A binder at this site must cover a greasy stretch of helix while accommodating the charged side chains and loop backbone around it. The target is a winged helix-turn-helix domain-containing protein from Clostridioides mangenotii, and the binder is an 80-residue minibinder that meets it with two helices. All structures here are computed, and every verdict on binding is a prediction drawn from them rather than a measurement.

Target sequence: MELVSGNDVYNNLITAINSNKDRPKLLKSILNYVESVNSTTFSKRGLTIDISKQETKFKKYEIKLTETEFNLLKFFMQNENRILTIEEISANVWGSEYYSNTNVVSVYVSYLRNKIDKKLDVKFIHTIGKRGYMFK

Starting binder: SRFAYAEAARQAQELLIRAARIYHKAKSPDLRERTADSLIYLFQILVEARAFRGDIRAHQRGIRRQRRLLKELEAAVDGE

Predicted complex (target, then binder):
């Protein structure tokens, strides 16, 4: 059986938490979720990031990102397959008090799209109506 | 506000990661069980905050309490 991604573990865990009948199973699932999110590398369809080296590659091709662009990509890859709202992205990438500038998120998503989706002719970053973005 | 929920979710996940480290280090069944309680509680805050559900002030208070508790649990585990 193939291991699921960290966000698939999260979605499955949300379903399981509604049962509330098996504390050891719930605990094991929570720990698995934390392990997946706390990984030092993330990879999807040839795109890879290494958090300790702050490196981004597509297959063997290095992609140069600014620190903010890397942090945005990291947050996307840590949270694949779920809708990320502007508020959540802002809080996790720019921090608490400066988040009111919603234009900064869309500007950096555009920068990332140019360097990754467009350059590699692959679609990783999806706009989900007015709700936010999804990495998949 | 929606940002307050997003920030609570971020903080809950930060503490969840810290709680997992403590859980894996804990040797005594008592410390392991108390840390497990924190893991389950923090995950519930995370899920609810990401869904914009629950009383935001209650989430914020719970996060502050858990941060204090995890600091104490970490110190106790380090002393094992």
């Amino acid at each position: 059986m193939e291991l699921v991604s960290g966000n698939d573990v999260y979605n499955n865990l949300i379903t399981a938490i509604n049962s509330n009948k098996d504390r050891p199973k719930l605990l094991k699932s929570i720990l698995n979720y934390v392990e997946s999110v706390n990984s030092t590398t993330f990879s999807k369809r040839g795109l890879t990031i290494d958090i300790s080296k702050q490196e981004t590659k597509f297959k063997k091709y290095e992609i140069k990102l600014t620190e903010t662009e890397f942090n945005l990509l990291k947050f996307f890859m840590q949270n694949e397959n779920r809708i990320l709202t502007i508020e959540e992205i802002s809080a996790n990438v720019w921090g608490s008090e400066y988040y009111s500038n919603t234009n900064v998120v869309s500007v950096y998503v555009s920068y990332l799209r140019n360097k990754i989706d467009k350059k590699l002719d692959v679609k990783f970053i999806h706009t989900i109506g007015k709700r936010g973005y999804m990495f998949k | 506000s929606r940002f307050a929920y997003a920030e609570a979710a971020r903080q809950a996940q930060e503490l969840l990661i810290r709680a997992a480290r403590i859980y894996h280090k804990a040797k005594s069944p008592d410390l392991r069980e108390r840390t497990a309680d924190s893991l389950i509680y923090l995950f519930q805050i995370l899920v609810e905050a990401r869904a914009f559900r629950g009383d935001i002030r209650a989430h914020q208070r719970g996060i502050r309490r858990q941060r204090r508790l995890l600091k104490e649990l970490e110190a106790a585990v380090d002393g094992e």

Each variant is built on and compared with the incumbent, the best design so far. Mutations always refer to the binder.

## Variant 1: F3R

Once F3R is made, the binder is predicted to grip more loosely than the starting design. On helix 1, F3 rests against target A91, S96 and Y99. Arginine trades that packing for a hydrogen bond to the target's Y98 backbone, apparently a poor exchange.

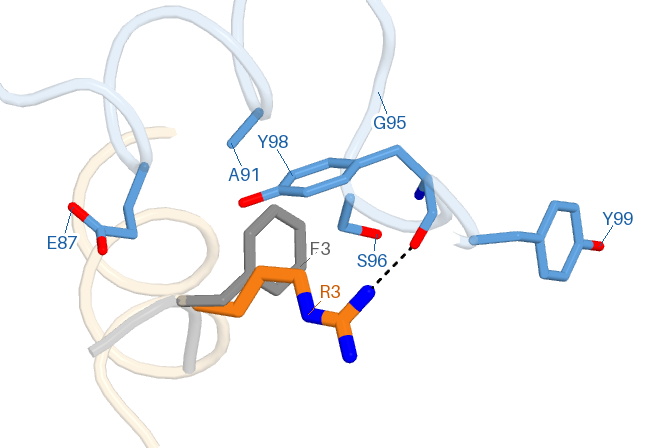
F3R near target A91, S96, Y98 and Y99, with the old side chain gray, the new one orange and target residues blue. Each close-up shows one of several predicted models, with close polar atoms joined by dashes; the discussion ignores those that don't recur across predictions.

## Variant 2: F3Y, L16F, R50A

Together, F3Y, L16F and R50A produce far looser predicted binding. No reliable pose emerges, so the new contacts are unknown and no single mutation can be blamed. In the incumbent, L16 lies against target I30, Y33 and V34, while R50 hydrogen-bonds to target Y33 and pairs with E88.

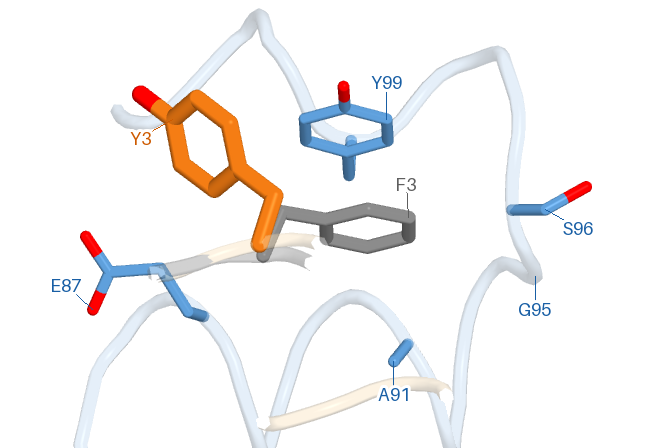
F3Y overlaid on the earlier pose, near target A91, S96 and Y99.

## Variant 3: L16K

With L16K, the binder is expected to bind much less strongly. The model finds no convincing placement. Lysine would put a charge where leucine covers target I30, Y33 and V34, a patch that probably cannot compensate for the water it displaces.

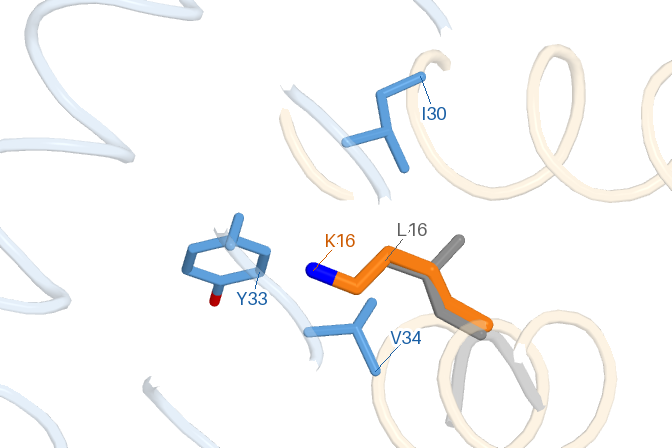
L16K overlaid on the earlier pose, near target I30, Y33 and V34.

## Variant 4: F3Y, E7K, R10K

Predicted affinity increases following F3Y, E7K and R10K. Y3 contacts target S90, A91, S96 and E97 and hydrogen-bonds to the S96 backbone. K10 keeps target N92 and adds A91, while K7 only grazes A91. Helix 1 may sit better against this region, but the credit cannot be divided. All three mutations enter the incumbent.

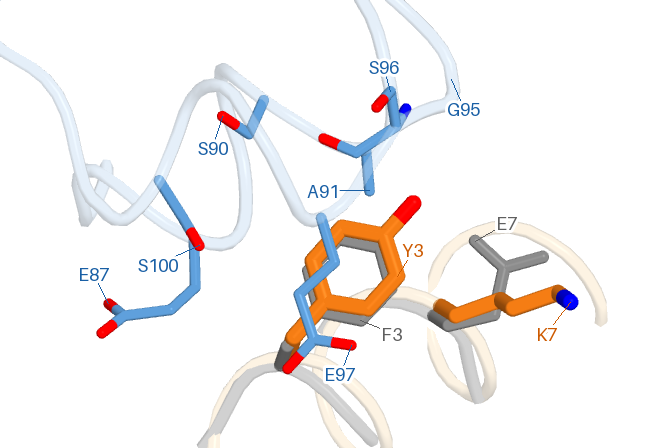
F3Y and E7K near target S90, A91, S96 and E97.

## Variant 5: A6Y, I17V, F43V

In modelled binding, the combination of A6Y, I17V and F43V is a step backward. Y6 adds a hydrogen bond to target T85, and V17 still touches target V34. On helix 2, V43 keeps target L13, I17 and I30 but gives up Y10, I14 and Y33. Binder Y3 also loses its bond to the target's S96 backbone. Which change is costly is not resolved here.

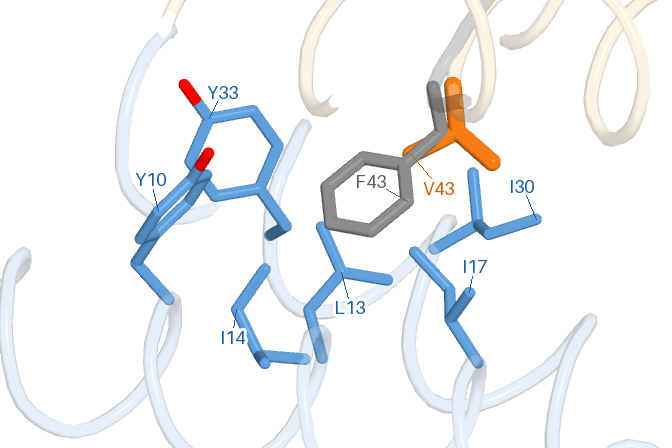
F43V near target Y10, L13, I14, I17, I30 and Y33.

## Variant 6: I40F

Once I40F is made, the predicted grip is far looser. On helix 2, the ring keeps isoleucine's contacts with target R23 and L26 and adds L27 and I30. Yet distant binder R2 loses its salt bridge to target E87, suggesting that the extra bulk disturbs how the whole binder sits.

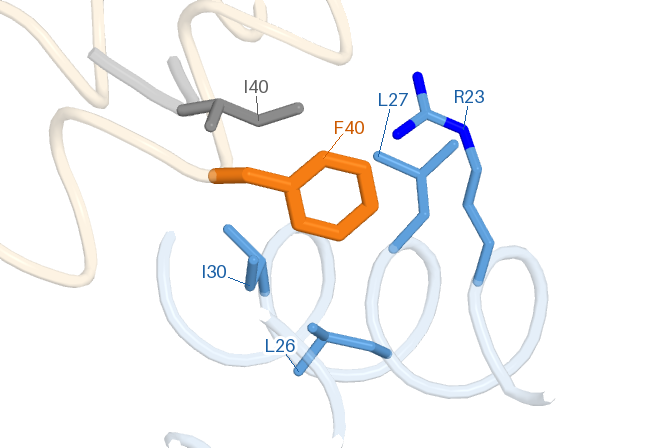
I40F near target R23, L26, L27 and I30.

## Variant 7: K7W

K7W produces predicted binding about equivalent to the incumbent's. Where lysine skims target A91, tryptophan spreads over A91, G95, S96 and E97. Covering this largely polar edge seems to earn little, and K7 stays.

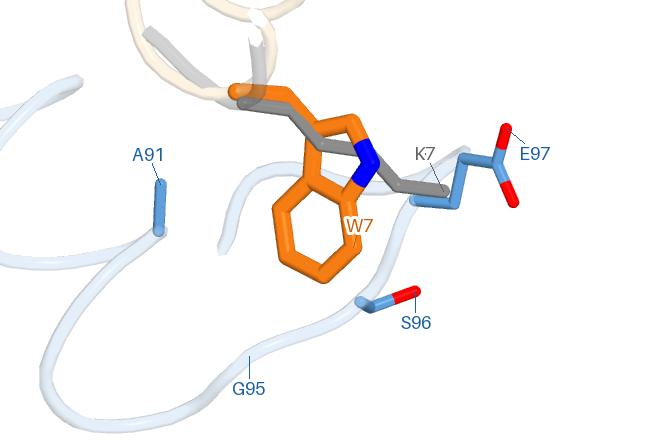
K7W near target A91, G95, S96 and E97.

## Variant 8: Y3R

Carrying Y3R, the binder is expected to bind far less strongly. Tyrosine's packing and backbone hydrogen bond vanish, and arginine finds no lasting partner. The pose shifts, with binder A6 leaving target E87 and E88. The ring probably helps seat this end of helix 1.

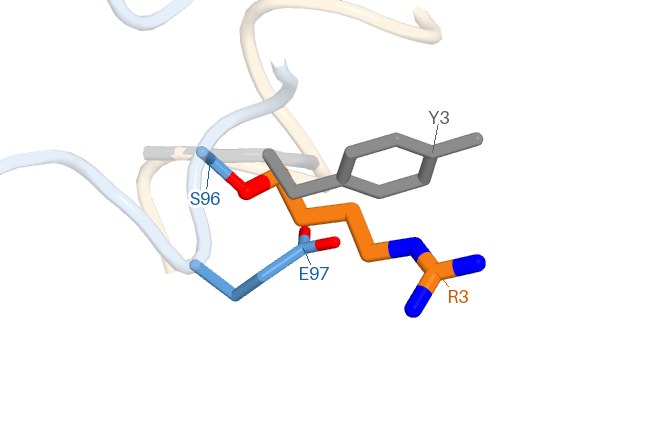
Y3R near target S96 and E97, with the old binder overlaid on the new pose.

## Variant 9: F43V

Computed affinity increases following F43V alone. Valine touches only target L13, I17 and I30, but binder Q13 now packs against target Y33, and binder L16 against I30 and Y33. The smaller side chain plausibly lets helix 1 settle closer. V43 joins the incumbent, and the loss in variant 5 now points to A6Y, I17V or both.

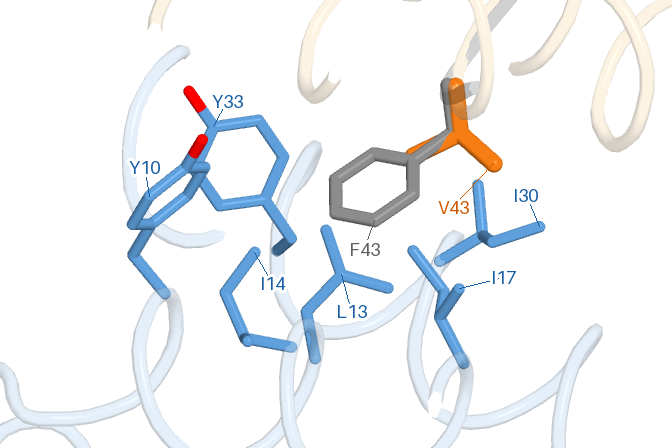
F43V among target Y10, L13, I14, I17, I30 and Y33.

## Variant 10: A6L

A6L is a large step backward in predicted binding. Leucine touches target E87 and E88 just as alanine does, but binder Y3 loses its hydrogen bonds to the target's S96 and E97 backbone. A larger side chain likely props helix 1 away.

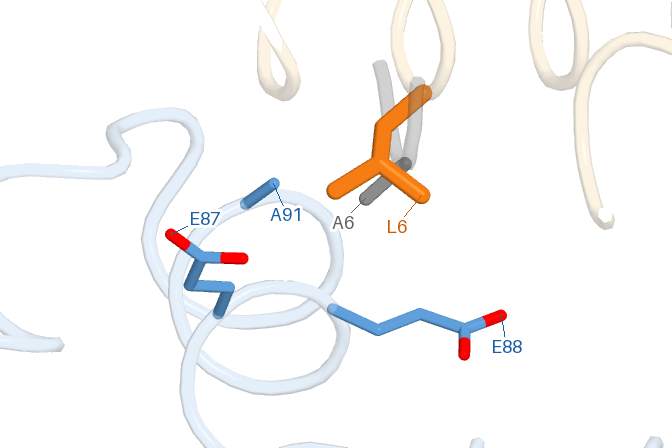
A6L near target E87, E88 and A91.

## Variant 11: A6N, K10R, R50K

Once A6N, K10R and R50K are made, the modelled grip is much looser. N6 moves from target E87 and E88 to A91, and R10 holds no consistent contact. On helix 2, K50 still touches target Y10 but lacks arginine's hydrogen bond to Y33. Keeping the charges is evidently not enough, though the effects cannot be separated.

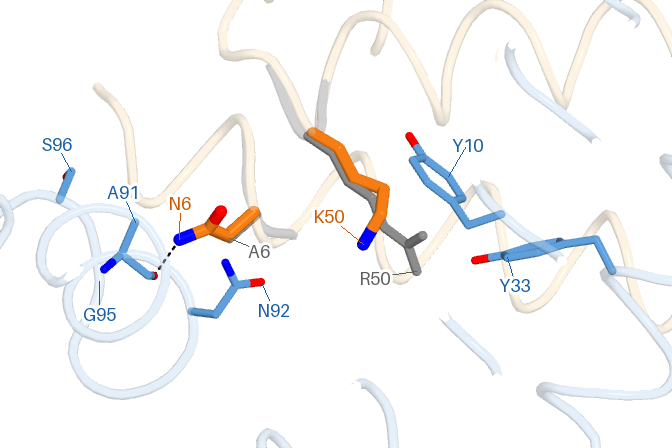
R50K and A6N near target Y10, Y33, A91 and N92, with the old binder overlaid on the new pose.

## Variant 12: L39E

L39E produces far looser predicted binding. No dependable pose remains. L39, on helix 2, covers target L27 and I30, and burying a carboxylate against these hydrocarbon side chains is probably too costly.

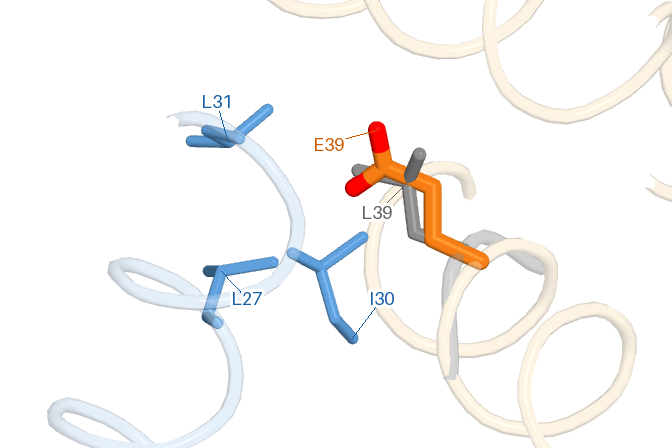
L39E overlaid on the earlier pose, near target L27, I30 and L31.

## Variant 13: Y3R

With Y3R, now alongside V43, the binder is expected to bind far less strongly. Arginine hydrogen-bonds to the target's Y98 backbone but abandons tyrosine's packing on S90, A91, S96 and E97. New salt bridges, from binder K7 to target E97 and binder R50 to target E88, apparently cannot replace the ring.

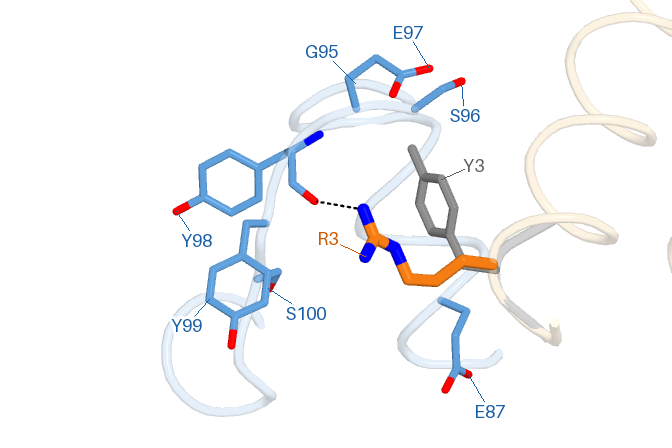
Y3R near target S96, E97, Y98 and Y99.

## Variant 14: R50D

Predicted affinity decreases sharply following R50D. R50 sits close to target R82, so an acid might seem attractive. However, aspartate loses contact with both R82 and Y33, instead touching target M1 and L3 and hydrogen-bonding to Y10. Arginine's reach and its bond to Y33 seem to outweigh any repulsion.

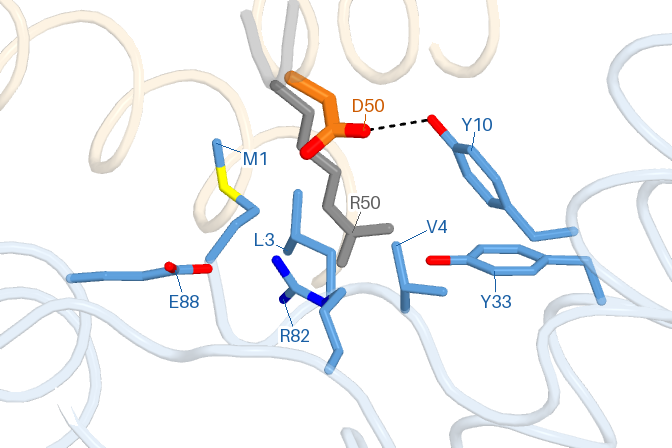
R50D near target M1, L3, Y10, Y33 and R82.

## Variant 15: Y3H, L16W, L39I

Y3H, L16W and L39I together are a major step backward in computed binding. They alter the ring beside target S96 and both leucines facing target I30. Without a trustworthy pose, the contacts cannot say which matters most.

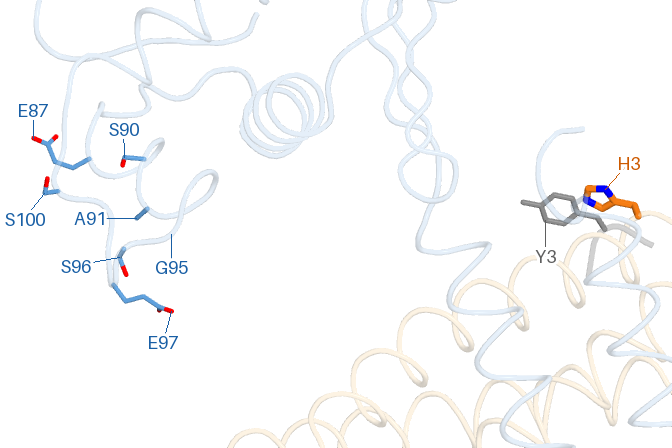
Y3H near target S90, A91, S96 and E97.

## Variant 16: Y3F

Once Y3F is made, the binder is predicted to grip about as tightly as the incumbent. Phenylalanine keeps the packing on target S90, A91, S96 and E97 without the backbone hydrogen bonds. The ring thus appears to matter more than the hydroxyl, which cautions against crediting variant 4 to F3Y. Y3 stays.

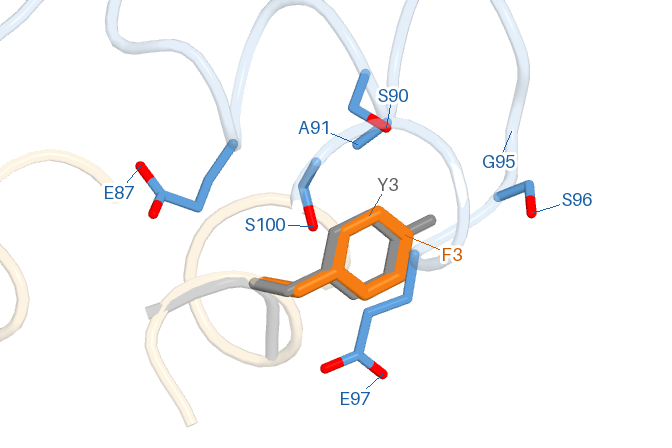
Y3F near target S90, A91, S96 and E97.

## Variant 17: L39W

L39W produces looser predicted binding. Tryptophan keeps target I30 and swaps L27 for L31, while binder L16 loses target I30, Y33 and V34. The indole suits a nonpolar surface but probably crowds helix 1 off it.

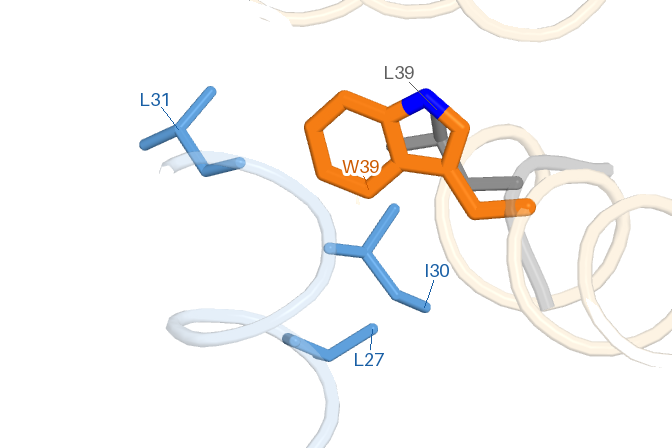
L39W near target L27, I30 and L31.

## Variant 18: I17V, Y23L, R50E

With I17V, Y23L and R50E, the binder is expected to bind much less strongly. V17 keeps target V34 and adds N38, while L23 keeps target L31 but loses L27. E50 only brushes target Y10 and makes no bond to Y33. This echoes R50D, although the mutations share responsibility.

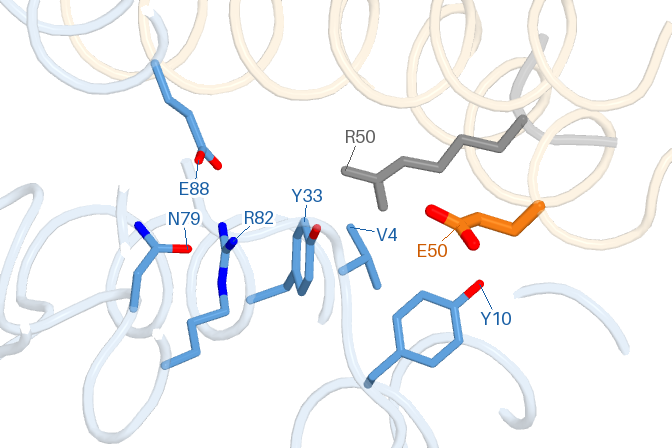
R50E near target Y10, Y33, R82 and E88.

## What the predictions favor

The best design overall is variant 9, carrying F3Y, E7K, R10K and F43V. It is predicted to bind better than the start, with a confidently modelled interface.

Final binder: SRYAYAKAAKQAQELLIRAARIYHKAKSPDLRERTADSLIYLVQILVEARAFRGDIRAHQRGIRRQRRLLKELEAAVDGE

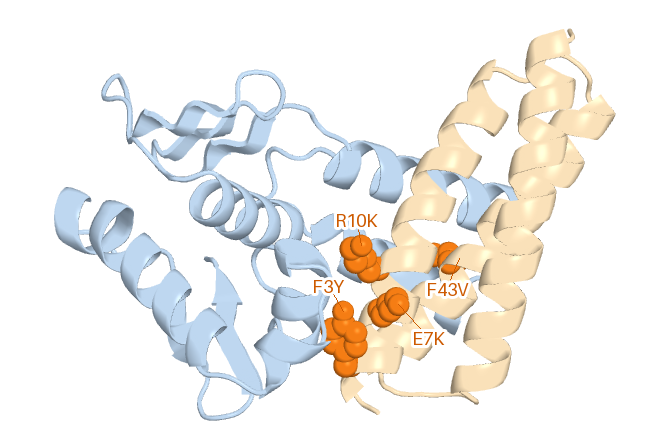
The final complex, with the target pale blue, the binder pale orange and side chains that differ from the start as orange spheres.

The predictions favor a core of moderately sized aliphatic side chains: binder L16 on target I30, Y33 and V34, L39 on L27 and I30, I40 on R23 and L26, and V43 on L13, I17 and I30. They disfavor charge at binder positions 16 and 39, and large rings at 39, 40 and 43.

Around that core, they favor tyrosine or phenylalanine over arginine at binder position 3, a small alanine at 6 against target E87 and E88, and arginine at 50 reaching target Y33. Position 7 accepts lysine or tryptophan. Salt bridges from binder R2 to target E87, and from binder E33 and D37 to target R23, remain in the final model but are never tested directly. Above all, avoid bulk that gains local contacts at the expense of the fit elsewhere.